Designing a minibinder against mcbR

The target is the HTH-type transcriptional regulator mcbR from Kluyvera.

Target sequence: MVTREIAASQGISITPVREALLRLVSSGALQAAPAQAFMVPVLTHSGYREISQIRKNLEGMATATASAKVTPEEIGELNALSTLFHEAKVAGDITQMLKANYQFRFKIYACAEMPTLMTMIEQLWVRRAPAFIIYIRTL

Starting minibinder: QDLFDLIDSDSEEAFEAFLEEMEAAVPIDREDIKIILEALFAKSGGNLEKTKEDFRKFIIKNLGLSEDSEVFDALDDFFDALSQ

Backbone model:
Amino acid sequence: MVTREIAASQGISITPVREALLRLVSSGALQAAPAQAFMVPVLTHSGYREISQIRKNLEGMATATASAKVTPEEIGELNALSTLFHEAKVAGDITQMLKANYQFRFKIYACAEMPTLMTMIEQLWVRRAPAFIIYIRTL
Amino acid sequence: QDLFDLIDSDSEEAFEAFLEEMEAAVPIDREDIKIILEALFAKSGGNLEKTKEDFRKFIIKNLGLSEDSEVFDALDDFFDALSQ
């Protein structure tokens, strides 16, 4: 990504955009490259295993907390997402299946009402497969 | 019929070996691998050979894996085990 092109496309000053991109680089979500381009970092195989282990613990905590707190309305929303997944599976729509599964899992985590934990979970997902997660979340 | 209903003890072992090769080679969750495989199997009308080839093409196109990657040897082993 080129900082000036992002600012021009959004009709905003490049200084705040540049600061936001540098914050993402410092958090590990982006990598600065020569020529002022930014890149999604490539994880090693051992890095993926470590992130998966940490994710399982944090997501397990969120799920356990959510199961004690989930409301009938939230269950209805989870059922609607499960239906969307099934419909996408019948249609062979891989993108929609992945989106519905992501939305379902994160809806459960949101029911825990632990925003710090949610932030940590989201950061680990972005670092593992940032382009894939960005695509899913912008839908 | 779902793809994973076809799994027995031999194909389960081959599947775990395939998942290990995938996790070592590309940044994708094993749950997402299962979702992709099941979707392709359903789309193929239960055709194992077509499912395998469509998965190969999907991974090369979207994750940039080399066509000569050892992942595809493990994929072949898994589908061979399923077809026995």

All structures and binding effects here are computed predictions, which only experiments could confirm.

What happens if the binder's second helix takes A39->L? The edit is predicted to be deleterious. Alanine sits against the target's I94 and M97, whereas with leucine no reliable binding pose emerges. The space probably suits only a small side chain. The starting design remains the template, the best design so far and the basis of the next variant.

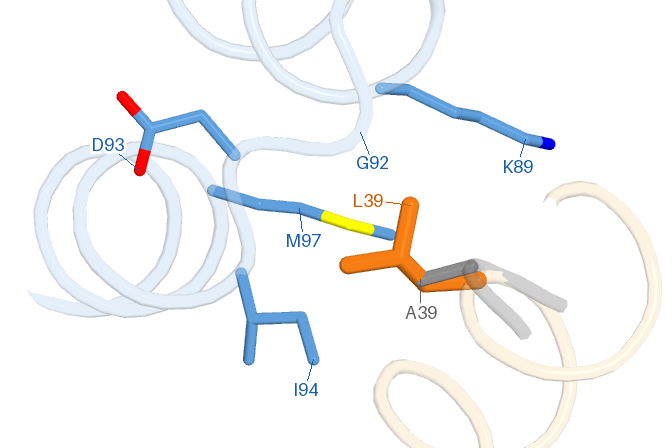
A39->L beside target K89, G92, D93, I94 and M97, with the old side chain in gray, the new one in orange and target residues in blue. These views use one predicted model apiece and draw its polar contacts as dashes; the text counts only contacts that most of the models share.

What about I28->L, in the loop between the binder's first two helices? The predicted effect is neutral. Both residues hydrogen-bond to the target's R128 through their backbone, which need not depend on side-chain branching. Leucine also rests against target F132, without evident benefit, and the template keeps isoleucine.

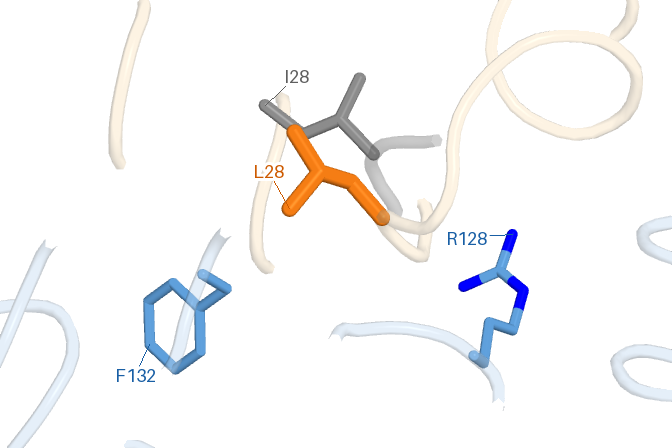
I28->L with target R128 and F132.

How does E23->Q fare in the binder's first helix? It is predicted to be beneficial. Glutamate only grazes the target's H45 and Y48, while glutamine hydrogen-bonds to Y48 and lies against it. An uncharged amide may settle beside the aromatic ring more easily than a carboxylate. Binder A24 loses contact with target H45, and binder D29 loses its salt bridge to target R105, but Q23 enters the template.

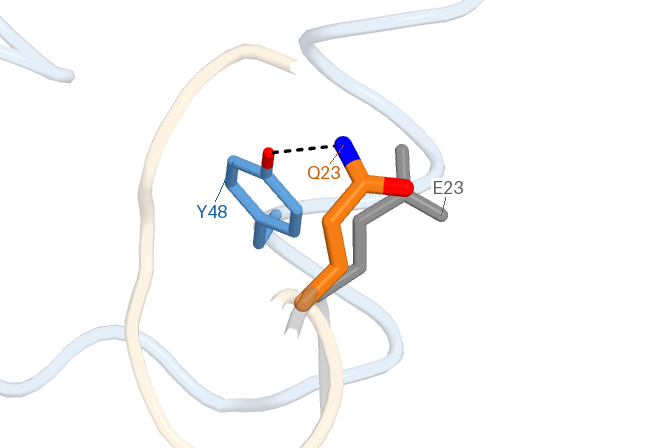
E23->Q with target Y48.

Does it matter which positive residue the second helix carries, as in K43->R? The swap is predicted to be beneficial. Lysine scarcely reaches the target's G92. Arginine hydrogen-bonds to that residue's backbone and packs against both it and target I94, plausibly helped by its longer reach and broad guanidinium group. R43 is carried forward, although a salt bridge from binder E20 to target R49 disappears.

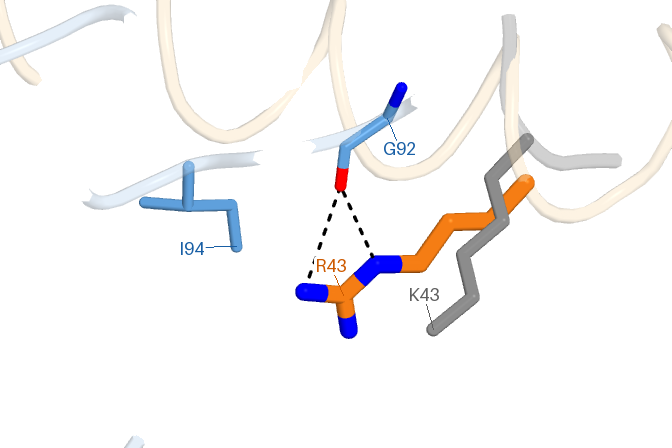
K43->R with target G92 and I94.

What follows from D29->F/F58->P, in the binder's loop and third helix? The pair is predicted to be strongly deleterious. Aspartate forms salt bridges with the target's R55 and R128, whereas phenylalanine finds no lasting partner. At binder position 58, packing on target I94 gives way to contact with Y135, and the binder shifts. Lost charge pairing and a proline disturbing the helix are both plausible causes. Neither edit is kept.

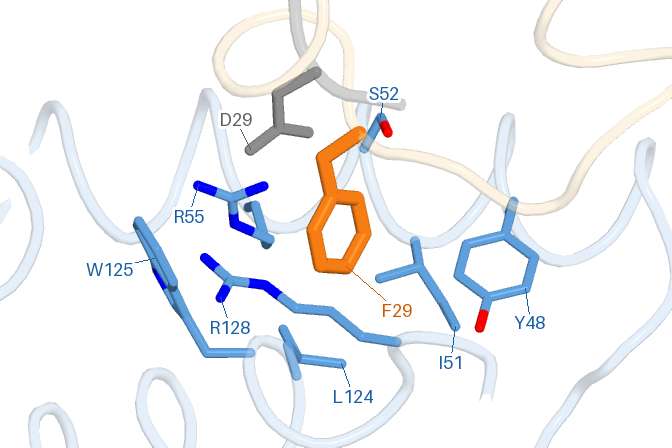
D29->F with target Y48, I51, S52, R55, L124, W125 and R128.

And a larger side chain in the first helix, A24->H? This variant is predicted to be neutral. Histidine packs against the target's H45, which alanine only brushes, but the added contact brings no clear gain. The template is unchanged.

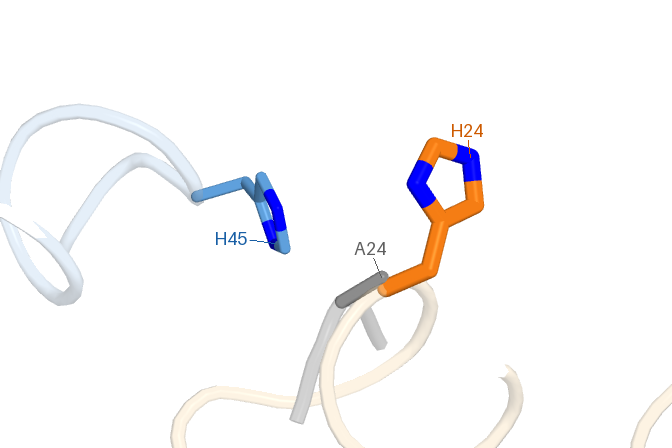
A24->H with target H45.

What does R43->N/N62->L do across the second and third helices? The prediction is strongly deleterious. Asparagine at 43 keeps the hydrogen bond to the target's G92 backbone but no longer reaches I94. Leucine at 62 meets target Y135, where the old asparagine had no stable contact. Binder P27 also leaves target L43, and binder E31 loses its salt bridge to target R105. The blame cannot be divided between the edits, and both are dropped.

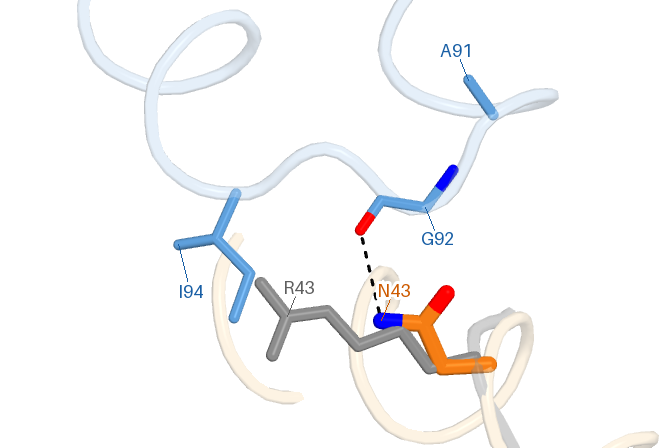
R43->N with target A91, G92 and I94.

Can the third helix take a polar residue through F58->Q? This edit alone is predicted to be strongly deleterious. Phenylalanine packs on the target's I94, while glutamine merely skims T138. The binder moves, its I36 trading target I94 for Y135 and its E31 parting from target R105. The aromatic ring probably helps seat the binder on a hydrophobic patch, a reading consistent with the earlier proline variant. F58 stays.

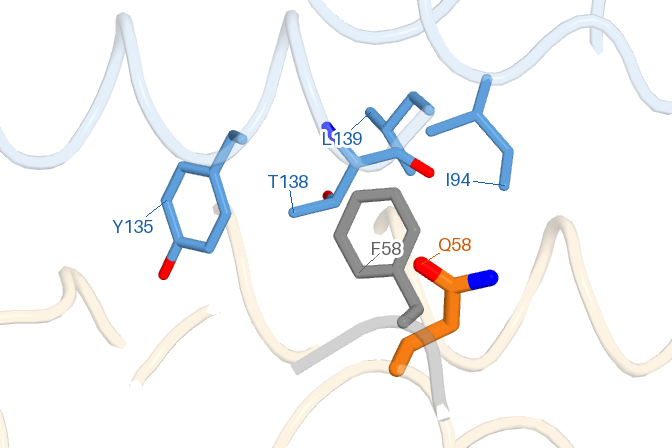
F58->Q with target I94, Y135, T138 and L139.

What comes of A42->S/N62->E, in the second and third helices? Together they are predicted to be beneficial. Serine adds a hydroxyl that hydrogen-bonds to the backbone of the target's K89 and V90, which alanine hardly contacts. Glutamate gives the previously unengaged position 62 a salt bridge to target R137. Binder I28 also gains packing on target P130, while binder R43 loses its packing but keeps its hydrogen bond. Either edit could contribute, and both join the template.

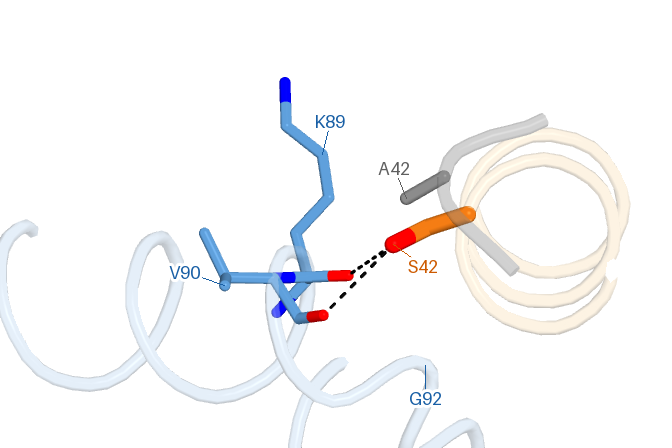
A42->S with target K89, V90 and G92.

How about D29->M/E31->Y, where the loop enters the second helix? This variant is predicted to be strongly deleterious. In the template, D29 hydrogen-bonds to the target's Y48 and pairs with R55, R105 and R128, while binder E31 also pairs with R105. Methionine instead packs on target R55 and W125, tyrosine on target N101, and the binder is repositioned. Packing seems a poor substitute for negative charge among these arginines, though neither edit is tested alone. Both acids are retained.

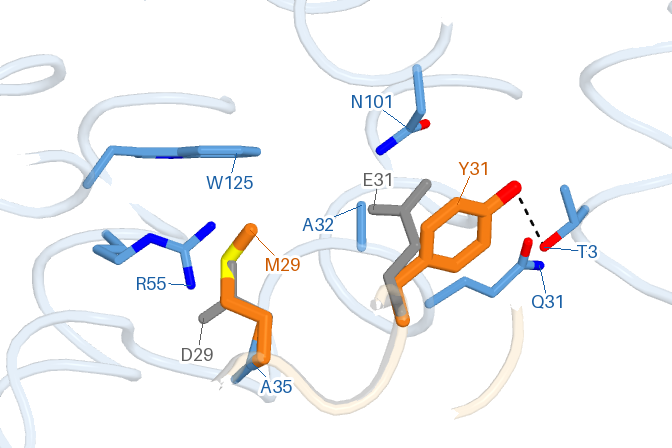
D29->M/E31->Y, with the old binder laid onto the new pose, and target T3, Q31, A32, A35, R55, N101 and W125.

Is the same charge on a shorter side chain, E62->D, equivalent? The edit is predicted to be deleterious. Glutamate forms a salt bridge with the target's R137, but aspartate makes only glancing contact with R137 and I133. Binder F58 also loses its packing on target I94. One methylene less apparently leaves the charge out of reach, so E62 remains.

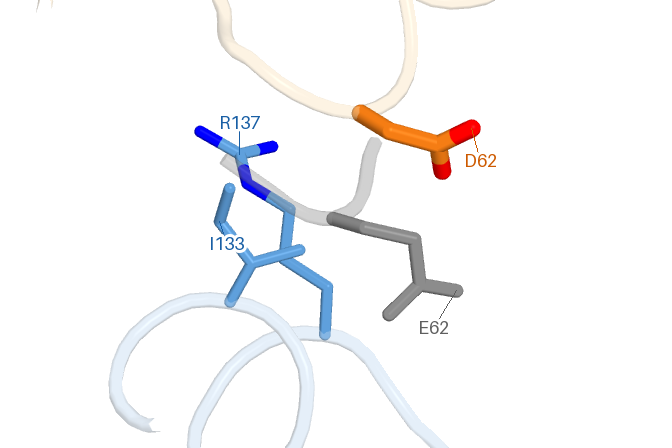
E62->D with target I133 and R137.

What is the effect of D2->W/I36->M, near the binder's N-terminus and in its second helix? The pair is predicted to be neutral. Tryptophan replaces a salt bridge to the target's K89 with packing on F85 and K89. Methionine only grazes target I94 and L98, where isoleucine sat against I94. Binder Q1 and S42 gain contacts with target K89, while binder I28 leaves target P130. Gains and losses may cancel, and the template stands.

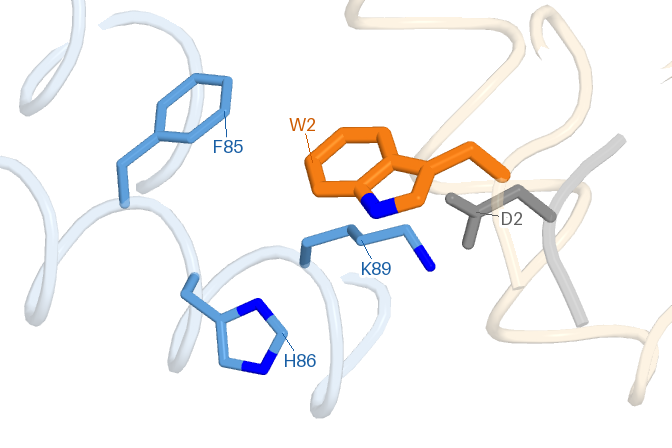
D2->W with target F85, H86 and K89.

What if the same terminus and the first helix take D2->A/A24->W? A strongly deleterious effect is predicted. Alanine at 2 gives up the salt bridge to the target's K89 and offers nothing in return. Tryptophan at 24 hydrogen-bonds to target H45 and packs along L43, T44 and H45, far more than alanine does. Yet the binder shifts, and its S42 loses the hydrogen bond to target K89. The bulky ring may displace it, though the edit at 2 could share responsibility. Neither is adopted.

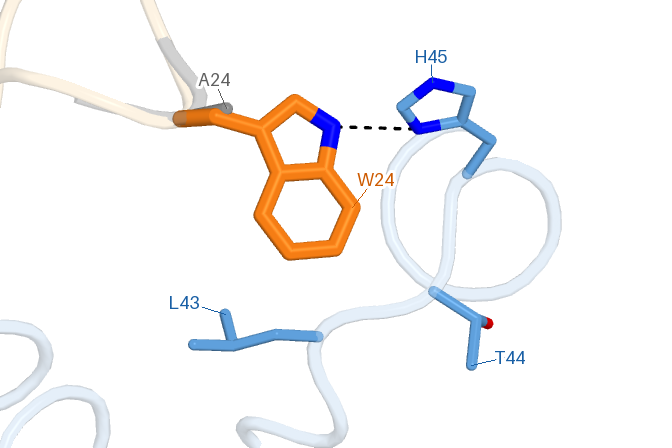
A24->W, with the old binder laid onto the new pose, and target L43, T44 and H45.

How do tyrosines behave in the loop and second helix, with P27->Y/A39->Y? They are predicted to be strongly deleterious. Proline packs on the target's L43 and Y48 and makes a backbone-to-backbone hydrogen bond with A129. Tyrosine there touches target L43, R128 and A129 but lacks that bond. At binder position 39, tyrosine extends alanine's contacts with target G92 and I94 to K89 and M97. The pose changes, breaking salt bridges to target K89 and R105. Crowding at 39 would agree with the leucine result, although losing the rigid proline may also matter. The template keeps P27 and A39.

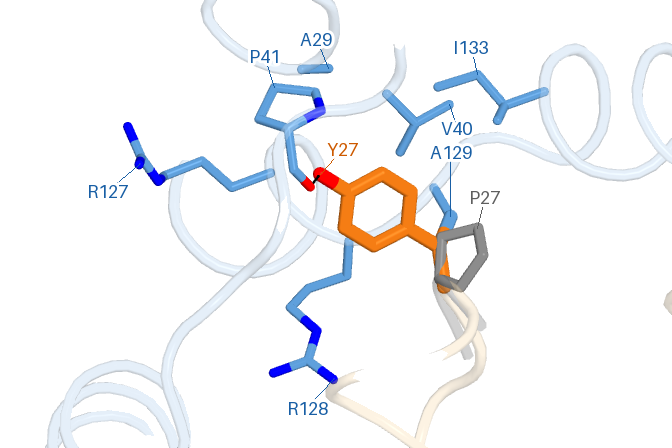
P27->Y, with the old binder laid onto the new pose, and target A29, V40, P41, R127, R128, A129 and I133.

What of A24->Y/L65->I, in the first helix and the loop after the third? The combination is predicted to be beneficial. Tyrosine packs on the target's H45, which alanine only brushes, while neither residue at binder position 65 holds a contact with the target. Since histidine at 24 also packed on H45 with no predicted gain, contacts alone do not explain the result, and an indirect effect of I65 is possible. Both edits pass into the template.

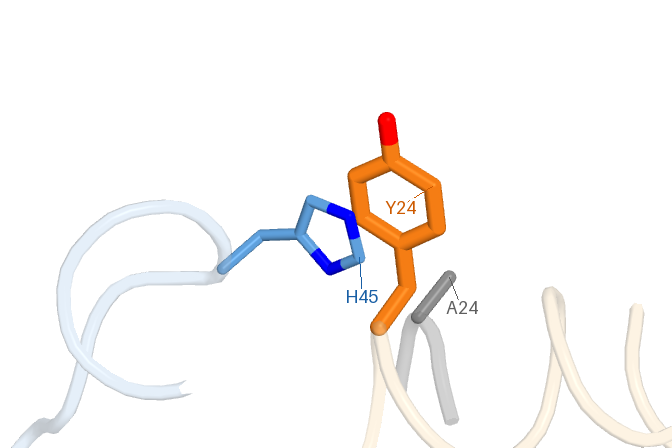
A24->Y with target H45.

What happens with I28->S/D32->P, in the central loop and early in the second helix? The outcome is predicted to be strongly deleterious. In the template, I28 packs on the target's P130 and hydrogen-bonds to Y48 through its backbone. Binder D32 lies against target L98 and P130 and forms a salt bridge with R128. The variant yields no dependable pose. Serine removes hydrophobic bulk that leucine had preserved, and proline removes a charge and may strain the helix, so either could be responsible. Both are discarded.

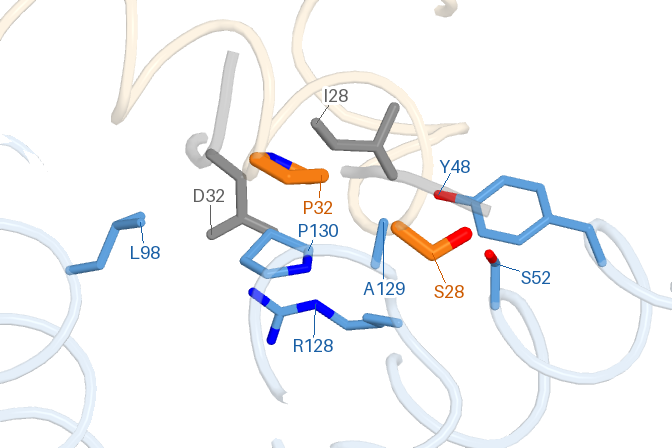
I28->S/D32->P, with the variant laid onto the earlier design's pose, and target Y48, S52, L98, R128, A129 and P130.

How does the third helix respond to L63->Q? The edit is predicted to be strongly deleterious. Leucine makes only marginal contact with the target's A129, as glutamine does with I134, so direct contacts explain little. The binder nevertheless moves, losing Q23's packing on target Y48 and the backbone hydrogen bonds of binder P27 and I28. Leucine may support the binder's own fold and thereby position the loop. The template keeps it.

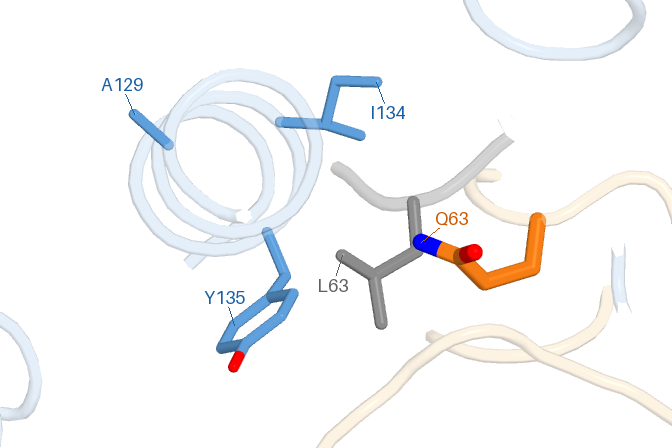
L63->Q with target A129, I134 and Y135.

The best design overall carries E23->Q/A24->Y/A42->S/K43->R/N62->E/L65->I. It is predicted to bind far better than the starting design, with a confidently modelled interface.

Final sequence: QDLFDLIDSDSEEAFEAFLEEMQYAVPIDREDIKIILEALFSRSGGNLEKTKEDFRKFIIKELGISEDSEVFDALDDFFDALSQ

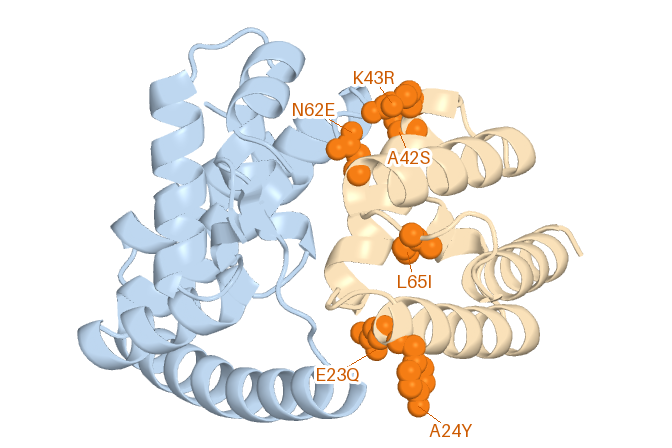
The whole final complex, with the target in pale blue, the binder in pale orange and the side chains that differ from the start as orange spheres.

What, then, does mcbR want from a binder? The predictions favor a closely fitted hydrophobic center. Binder I35 rests on target F85, M97, L98 and N101, while binder I36, A39, L40 and F58 gather around target I94, with a small side chain preferred at 39 and phenylalanine at 58. They also favor acids at binder positions 29 and 32, facing the target's R55 and R128, next to a loop in which P27 and a hydrophobic residue at 28 present their backbone to target A129 and Y48.

Around the edges, the predictions favor glutamine at binder position 23 for target Y48, serine at 42 and arginine at 43 for the target backbone at K89, V90 and G92, and glutamate at 62, long enough to reach target R137. Tyrosine at binder position 24 fits against target H45, though its benefit, like that of S42, is seen only alongside another edit.

They argue against bulk at binder position 39, glutamine in place of F58 or L63, and a shorter acid at 62. More tentatively, since these edits come in pairs, they disfavor hydrophobic replacements for the acids facing the target's arginines, prolines within the helices and tryptophan at 24. Added contacts appear to be worth little when the binder has to shift to make them.